User: The target is a glyoxalase family protein from Erysipelothrix, and the starting design is a 70-residue minibinder.

Target: MKLTPNLMVTNVNESILFYQEVLNMAVYDKVETESAAIFAILGIGETTLMLEEKEALIEEYPSLKTDSIKPSLTLFIKVEDVEAEYERLKTHPNLVKTLHKTFYDTWEFALTDPDGVVITLAGGPYETGEN

Starting design: QFDREKLDDFERARAIFIRAKALLKNPTAENIAEAERLLRELKGLPPEAYGGRAERLEELIREAEEELAQ

Predicted starting complex, target first:
Amino acid sequence: MKLTPNLMVTNVNESILFYQEVLNMAVYDKVETESAAIFAILGIGETTLMLEEKEALIEEYPSLKTDSIKPSLTLFIKVEDVEAEYERLKTHPNLVKTLHKTFYDTWEFALTDPDGVVITLAGGPYETGEN
Amino acid sequence: QFDREKLDDFERARAIFIRAKALLKNPTAENIAEAERLLRELKGLPPEAYGGRAERLEELIREAEEELAQ
């Protein structure tokens, strides 16, 4: 089984820039009309992420119709070096939670994507001995 | 510019279909010809990757040809 999120987005090109900057993803493909990008597939390693413009996605799935995007999911992403990622991203304007230790012994921080999806980057769990 | 060689066949089929469908919303002779080229590309993939998308795209092309003829 392979899970690939397809996110409803307001602006595909803006979302591409966000996921390239935050997750170091490459653009595998992008579909454009004369006026706008409507779909993209991003990837890093074995992971892929799809971005689909709101009206194009609603046309495909009318049950998703909405006046404004209100995400009901977050993306939890385990990274090799969460401290290095935080040093890189700690001044990002979309940062919503600074680097902190959780009660389950991870270190995490979070940003929101342009449409409000919370992206948590996490390292661990670690055996630090902190009580 | 785009790392399309990294797509699997399912992702490739999806992107081809979305691209062709978008073109056919403006059914000019040029866009219909490009959609026909994309249909050939789609059919070059394993049948399990594109499934019913090929038949659906043929249907959309016929509809676009009818609109152009008006």

How does the design sit on the target?

Expert: All structures and binding outcomes here are computed, not measured. The binder's opening loop lies along a target strand, with Phe2, Asp3, Arg4, Lys6 and Leu7 against the target's Val27 to Lys30. Binder Asp8 and Glu11 form salt bridges with target Lys2. Along the binder's first helix, Arg14 pairs with target Glu52 and Glu60, Arg19 with target Asp29, and Lys25 with target Glu59, while binder Ile18 rests on the target's Val31, Ile38 and Phe39.

User: Each step makes replacements in the best binder so far, the parent sequence. What do Glu11Val and Ile18Met do to the strength of the complex?

Expert: They weaken it greatly in the prediction. Val11 gives up the salt bridge to target Lys2 and the hydrogen bond to target Thr48, lying instead against the target's Thr4, Ile41 and Met50. Met18 trades target Val31 for Glu52, and binder Phe2 leaves the strand. Either replacement could be responsible.

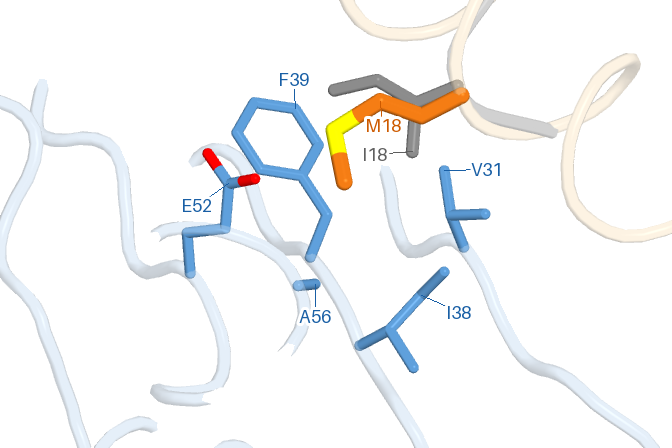
Ile18Met is shown with the old side chain gray, the new one orange, and target residues including Val31, Ile38 and Phe39 blue. The close-ups each come from a single predicted structure, whose polar contacts are dashed; the description keeps to bonds found in a majority of the models.

User: Is the Arg4Phe, Lys6Val, Glu11His variant predicted to bind less well than the parent sequence?

Expert: Yes, far less well, with no reliable placement on the target. Losing the charges that pair with target Asp29 and Lys2 is a plausible cause.

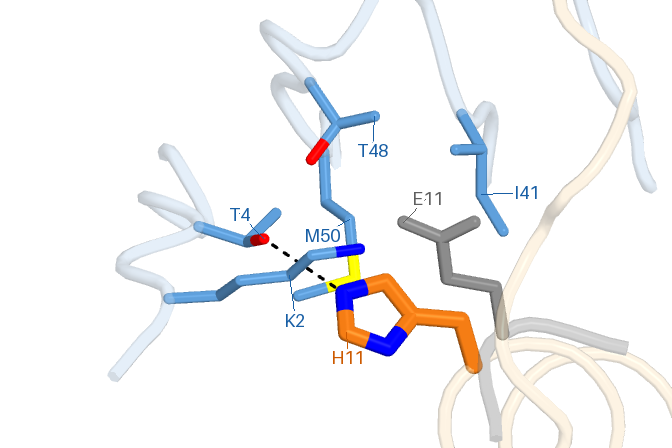
Glu11His appears with target Lys2, Ile41 and Thr48.

User: Tell me whether Phe2Leu affects binding.

Expert: It doesn't appear to: predicted binding is about the same, so the parent sequence stays. Leucine still covers target Val27 and Asp29, and the contact it loses with target Lys30 seems dispensable here.

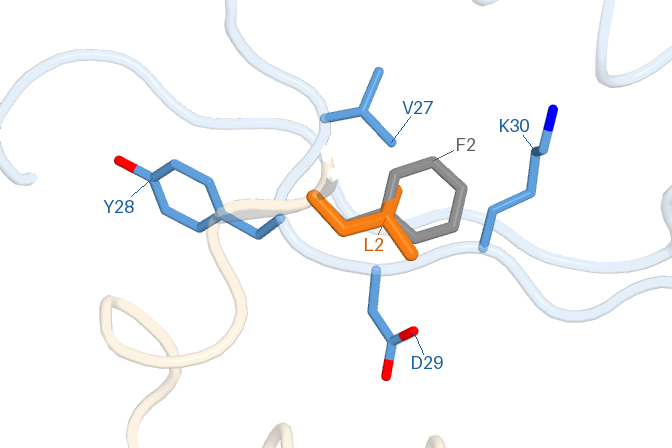
Phe2Leu sits beside target Val27 to Lys30.

User: What do Lys6Trp, Leu7Trp and Ile18Trp do to the complex?

Expert: They are predicted to weaken it sharply, and the binder's position becomes uncertain. The original side chains lie against the target's Tyr28, Ile41 and Phe39, among others, where there may be too little room for such large rings.

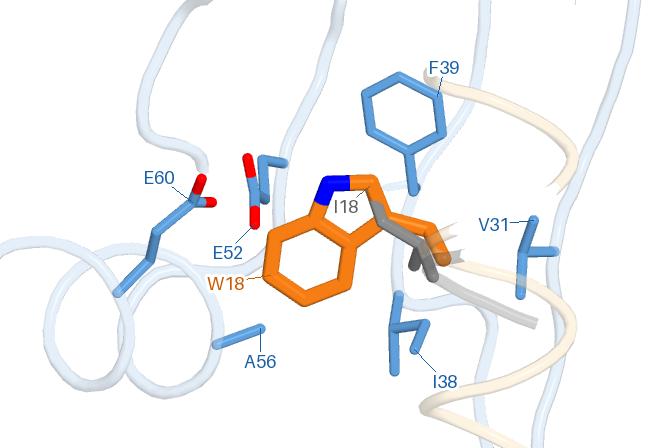
Ile18Trp is drawn with target Val31, Ile38 and Phe39.

User: Is the Phe2Tyr, Asp3Pro, Asp9Pro variant expected to bind less well than the parent sequence?

Expert: Yes, less well. Tyr2 touches only target Tyr28, Pro3 has no lasting contact, and the loop's backbone hydrogen bonds to target Val27 and Tyr28 disappear. Binder position 9 has no steady contact before or after, though proline there might alter how the helix joins the loop.

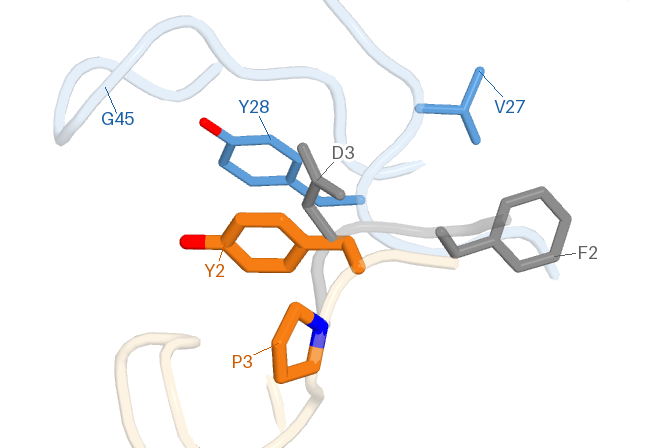
Phe2Tyr and Asp3Pro appear near target Val27 and Tyr28, with the old binder laid onto the new pose.

User: Tell me whether Phe2Lys with Glu11Ile affects binding.

Expert: It seems to: modelled binding weakens. The binder's new lysine finds no stable partner, and the loop again loses its backbone hydrogen bonds to the strand. Ile11 meets the target's Thr4, Ile41 and Met50 but cannot make glutamate's polar bonds.

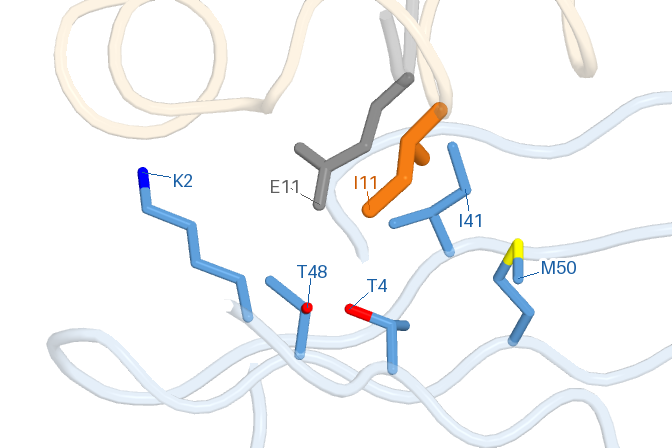
Glu11Ile is shown among target Thr4, Ile41 and Met50.

User: What does Asp3Pro alone do to the strength of the complex?

Expert: It strengthens the predicted complex, and this variant becomes the parent sequence. Pro3 keeps the contact with target Tyr28, which binder Phe2 now reaches too, although the backbone hydrogen bonds to target Val27 and Tyr28 are lost. Proline may stiffen the loop and suit an aromatic neighbour better than aspartate. That benefit does not show in the earlier combination with Phe2Tyr and Asp9Pro.

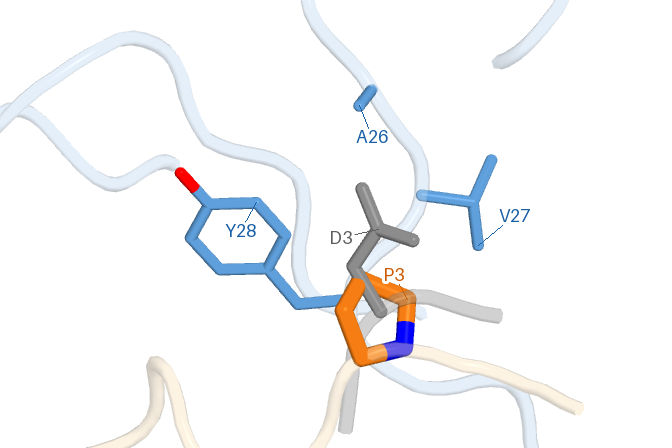
Asp3Pro lies beside target Val27 and Tyr28.

User: Is the Arg4Met, Asp8Glu variant predicted to bind less well than this parent sequence?

Expert: Yes, much less well, and no dependable bound arrangement emerges. Methionine cannot form arginine's salt bridge with target Asp29. Glu8 keeps the charge that pairs with target Lys2, but its extra length could also matter.

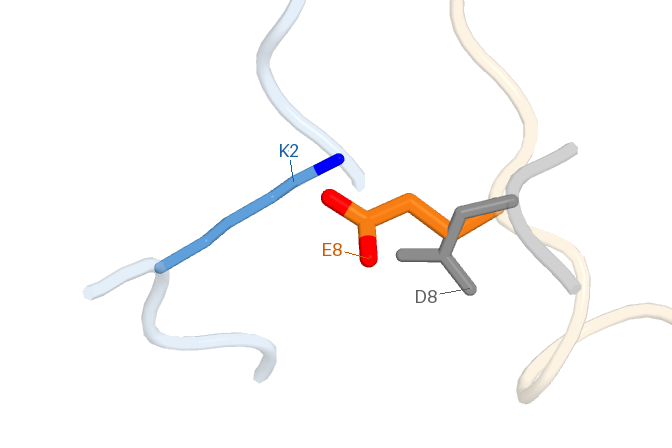
Asp8Glu is drawn with target Lys2.

User: Tell me whether Leu7Phe, Arg14Lys and Ile18Thr affect binding.

Expert: They seem to: computed binding falls steeply, and the structure is too uncertain to read new contacts. Threonine may be too small and polar for the patch around target Phe39, but this step cannot separate that from the other replacements.

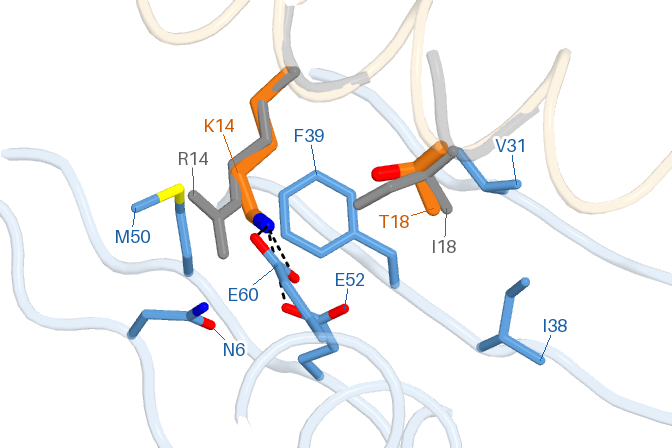
Arg14Lys and Ile18Thr appear with target Val31, Phe39, Glu52 and Glu60.

User: What do Glu11Leu and Lys21Trp do to the complex?

Expert: They are expected to weaken it greatly. Leu11 lies against the target's Thr4, Ile41, Thr48 and Met50, and Trp21 against its Ile38, Ala56 and Glu59. In exchange, these positions lose their salt bridges to target Lys2 and Glu59, and binder Phe2 loses most of its hold on the strand.

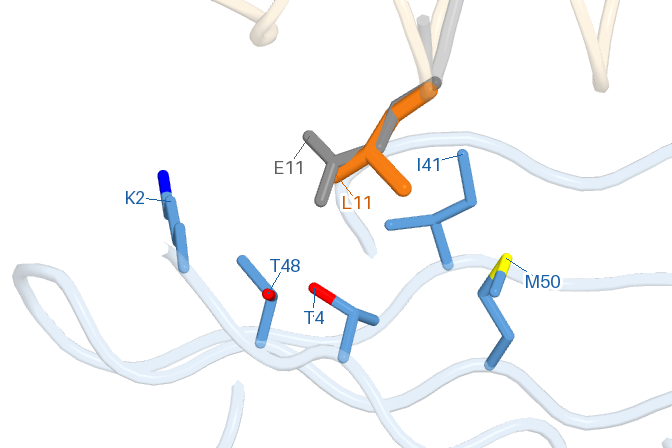
Glu11Leu is shown with target Lys2, Ile41 and Met50.

User: Does the Lys6Val, Asp8Trp variant bind less well than the parent sequence in the prediction?

Expert: Yes, by a wide margin, and the binder cannot be placed with confidence. Tryptophan removes a charge facing target Lys2, and valine may be too short to reach target Tyr28 as lysine does.

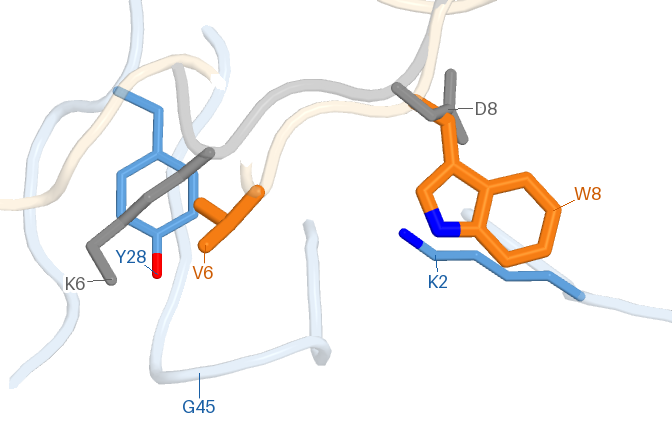
Lys6Val and Asp8Trp are drawn with target Lys2 and Tyr28.

User: Tell me whether Arg4His, Arg14Leu and Lys21Tyr affect binding.

Expert: They seem to: predicted binding is far weaker. His4 and Tyr21 make hydrogen bonds to target Asp29 and Glu59 in place of salt bridges. Leu14 still touches target Phe39 and Met50 but cannot pair with target Glu52 and Glu60. Since all three stay in contact, the likely loss is positive charge against an acidic surface.

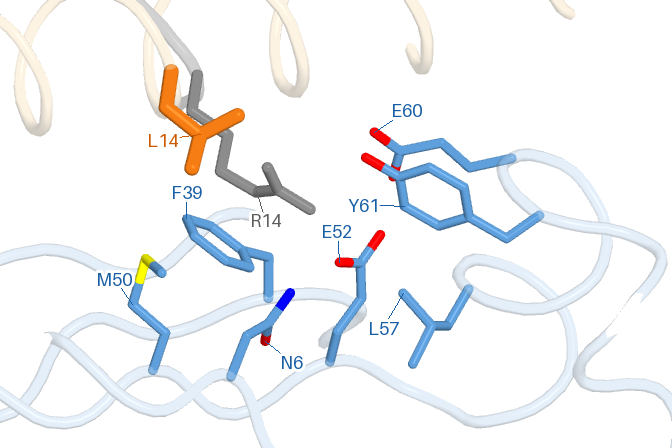
Arg14Leu appears among target Phe39, Met50, Glu52 and Glu60.

User: What do Phe2Tyr and Leu7Ala do to the strength of the complex?

Expert: They strengthen it in the model, and both enter the parent sequence. Tyr2 spans target Val27 to Lys30 just as phenylalanine does, while Ala7 keeps target Ile41 and releases Tyr28 and Asp29. Binder Arg4 regains its backbone hydrogen bond to target Tyr28, and binder Glu11 gains a hydrogen bond to target Thr4. A smaller residue at position 7 may let the loop settle, though neither replacement is tested alone.

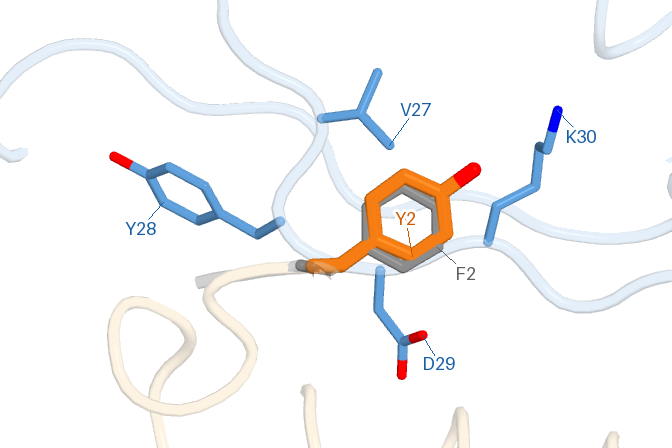
Phe2Tyr lies along target Val27 to Lys30.

User: Is the Glu11Leu, Ala20Gly, Gly52Asp variant predicted to bind less well than this parent sequence?

Expert: No, it is predicted to bind better, and all three replacements carry forward. Leu11 exchanges glutamate's polar bonds for nonpolar contact with the target's Thr4, Ile41, Thr48 and Met50, and binder Lys21 now also leans on target Glu59. Binder positions 20 and 52 have no steady target contact before or after, so contacts cannot explain any part they play. The earlier loss with Glu11Leu may reflect Lys21Trp or the different loop.

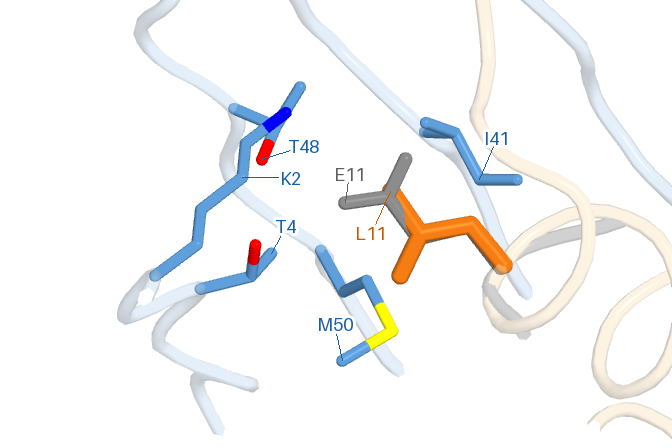
Glu11Leu sits among target Thr4, Ile41, Thr48 and Met50.

User: Tell me whether Tyr2Glu, Arg4Leu and Arg19Thr affect binding.

Expert: They seem to: modelled binding drops sharply. The new side chains only graze the target's Glu46, Tyr28 and Val31, respectively. The salt bridges to target Asp29 and the hydrogen bond to target Lys30's backbone vanish, and binder Pro3 and Lys6 leave target Tyr28. The loop seems to have lost its anchors.

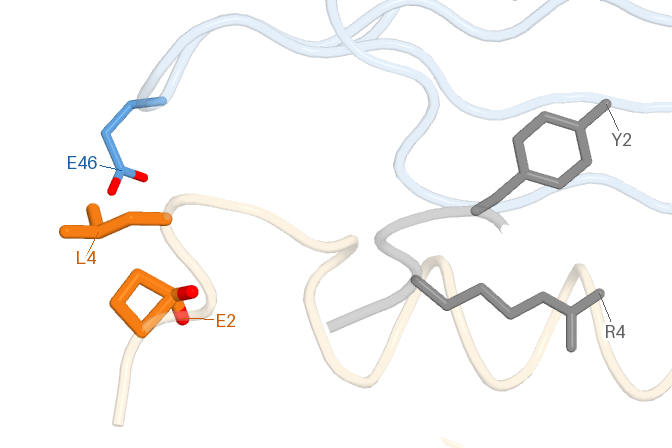
Tyr2Glu and Arg4Leu appear with target Glu46, the old binder overlaid on the new pose.

User: What do Pro3Gly, Arg4His and Leu11Thr do to the complex?

Expert: They weaken the predicted complex greatly. Gly3 and His4 make no lasting contact, and binder Tyr2 loses most of the strand, perhaps because the loop is more flexible and less positive. Thr11 keeps target Ile41 and Met50 but loses Thr4 and Thr48.

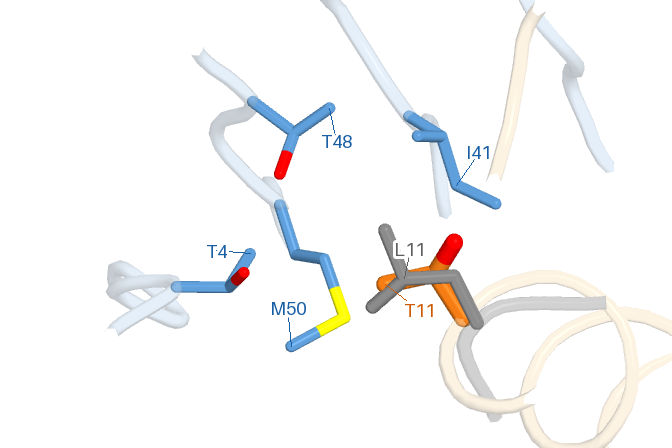
Leu11Thr is drawn with target Thr4, Ile41, Thr48 and Met50.

User: Is the Pro3Leu, Ala7Leu variant expected to bind less well than the parent sequence?

Expert: Yes, less well. Leu3 gains backbone hydrogen bonds to target Val27 and Tyr28, and Leu7 reaches target Tyr28 and Asp29 again. However, binder Tyr2 loses target Tyr28, and binder Ala15 loses target Phe39. These mixed changes do not clearly explain the result, but it agrees with the earlier gains involving Pro3 and Ala7.

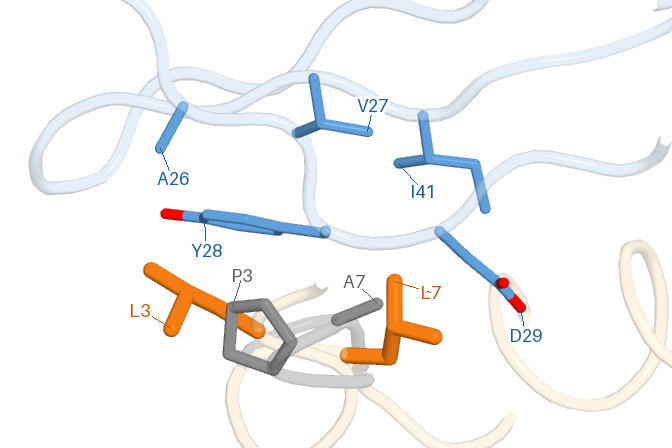
Pro3Leu and Ala7Leu are shown with target Val27, Tyr28, Asp29 and Ile41.

User: Tell me whether Arg12Gln with Arg14Lys affects binding.

Expert: It doesn't appear to: computed binding is about level, and the parent sequence stays. Gln12 gives up only a glancing contact with target Ile41. Lys14 keeps arginine's contacts with the target's Phe39, Met50 and Glu52 and also pairs with its Glu60. This suggests that Leu7Phe or Ile18Thr drives the earlier loss involving Arg14Lys.

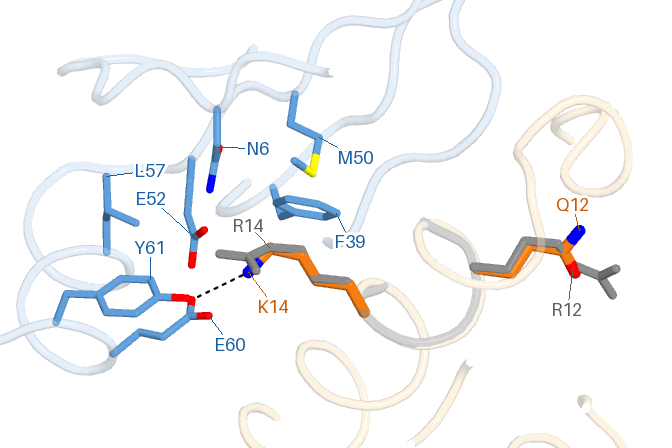
Arg14Lys and Arg12Gln appear with target Phe39, Met50, Glu52 and Glu60.

User: Which design comes out best overall?

Expert: The one carrying Phe2Tyr, Asp3Pro, Leu7Ala, Glu11Leu, Ala20Gly and Gly52Asp. It is predicted to bind far better than the starting design, with a confidently modelled interface.

Final design: QYPREKADDFLRARAIFIRGKALLKNPTAENIAEAERLLRELKGLPPEAYGDRAERLEELIREAEEELAQ

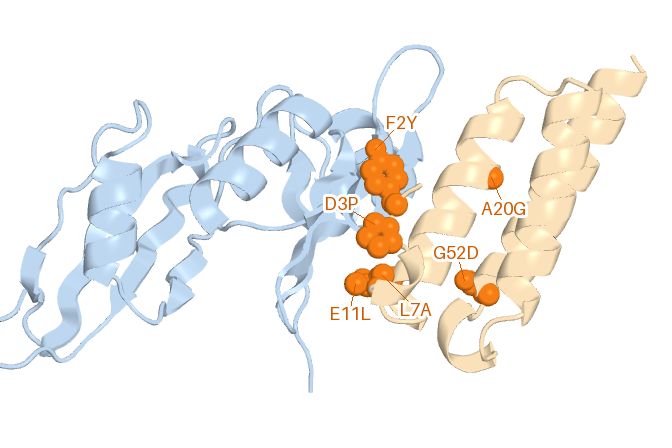
The whole final complex shows the target in pale blue and the binder in pale orange, with side chains that differ from the start as orange spheres.

User: What does this target want from a binder?

Expert: The predictions favor a loop lying closely along target Val27 to Lys30. In the binder, that means a large aromatic or hydrophobic residue at position 2, proline at 3 against target Tyr28, arginine at 4 facing target Asp29, and probably a small residue at 7. Only the proline's benefit is shown in isolation.

On the binder's first helix, they favor isoleucine at 18 on the target's Val31, Ile38 and Phe39, with positive charges around it: arginine or lysine at 14 for target Glu52, arginine at 19 for target Asp29, and lysines at 21 and 25 for target Glu59, though 25 is never varied. Leucine at 11 suits the surface around target Ile41 and Met50 in the final design, but a hydrophobic residue there does not guarantee a gain.

The predictions argue against removing the charges at binder positions 4, 6, 8, 14, 19 and 21, placing a charge at 2, replacing Ile18, or crowding the interface with tryptophan. Each of these warnings comes from combined replacements, so the overall pattern is firmer than the case against any single one.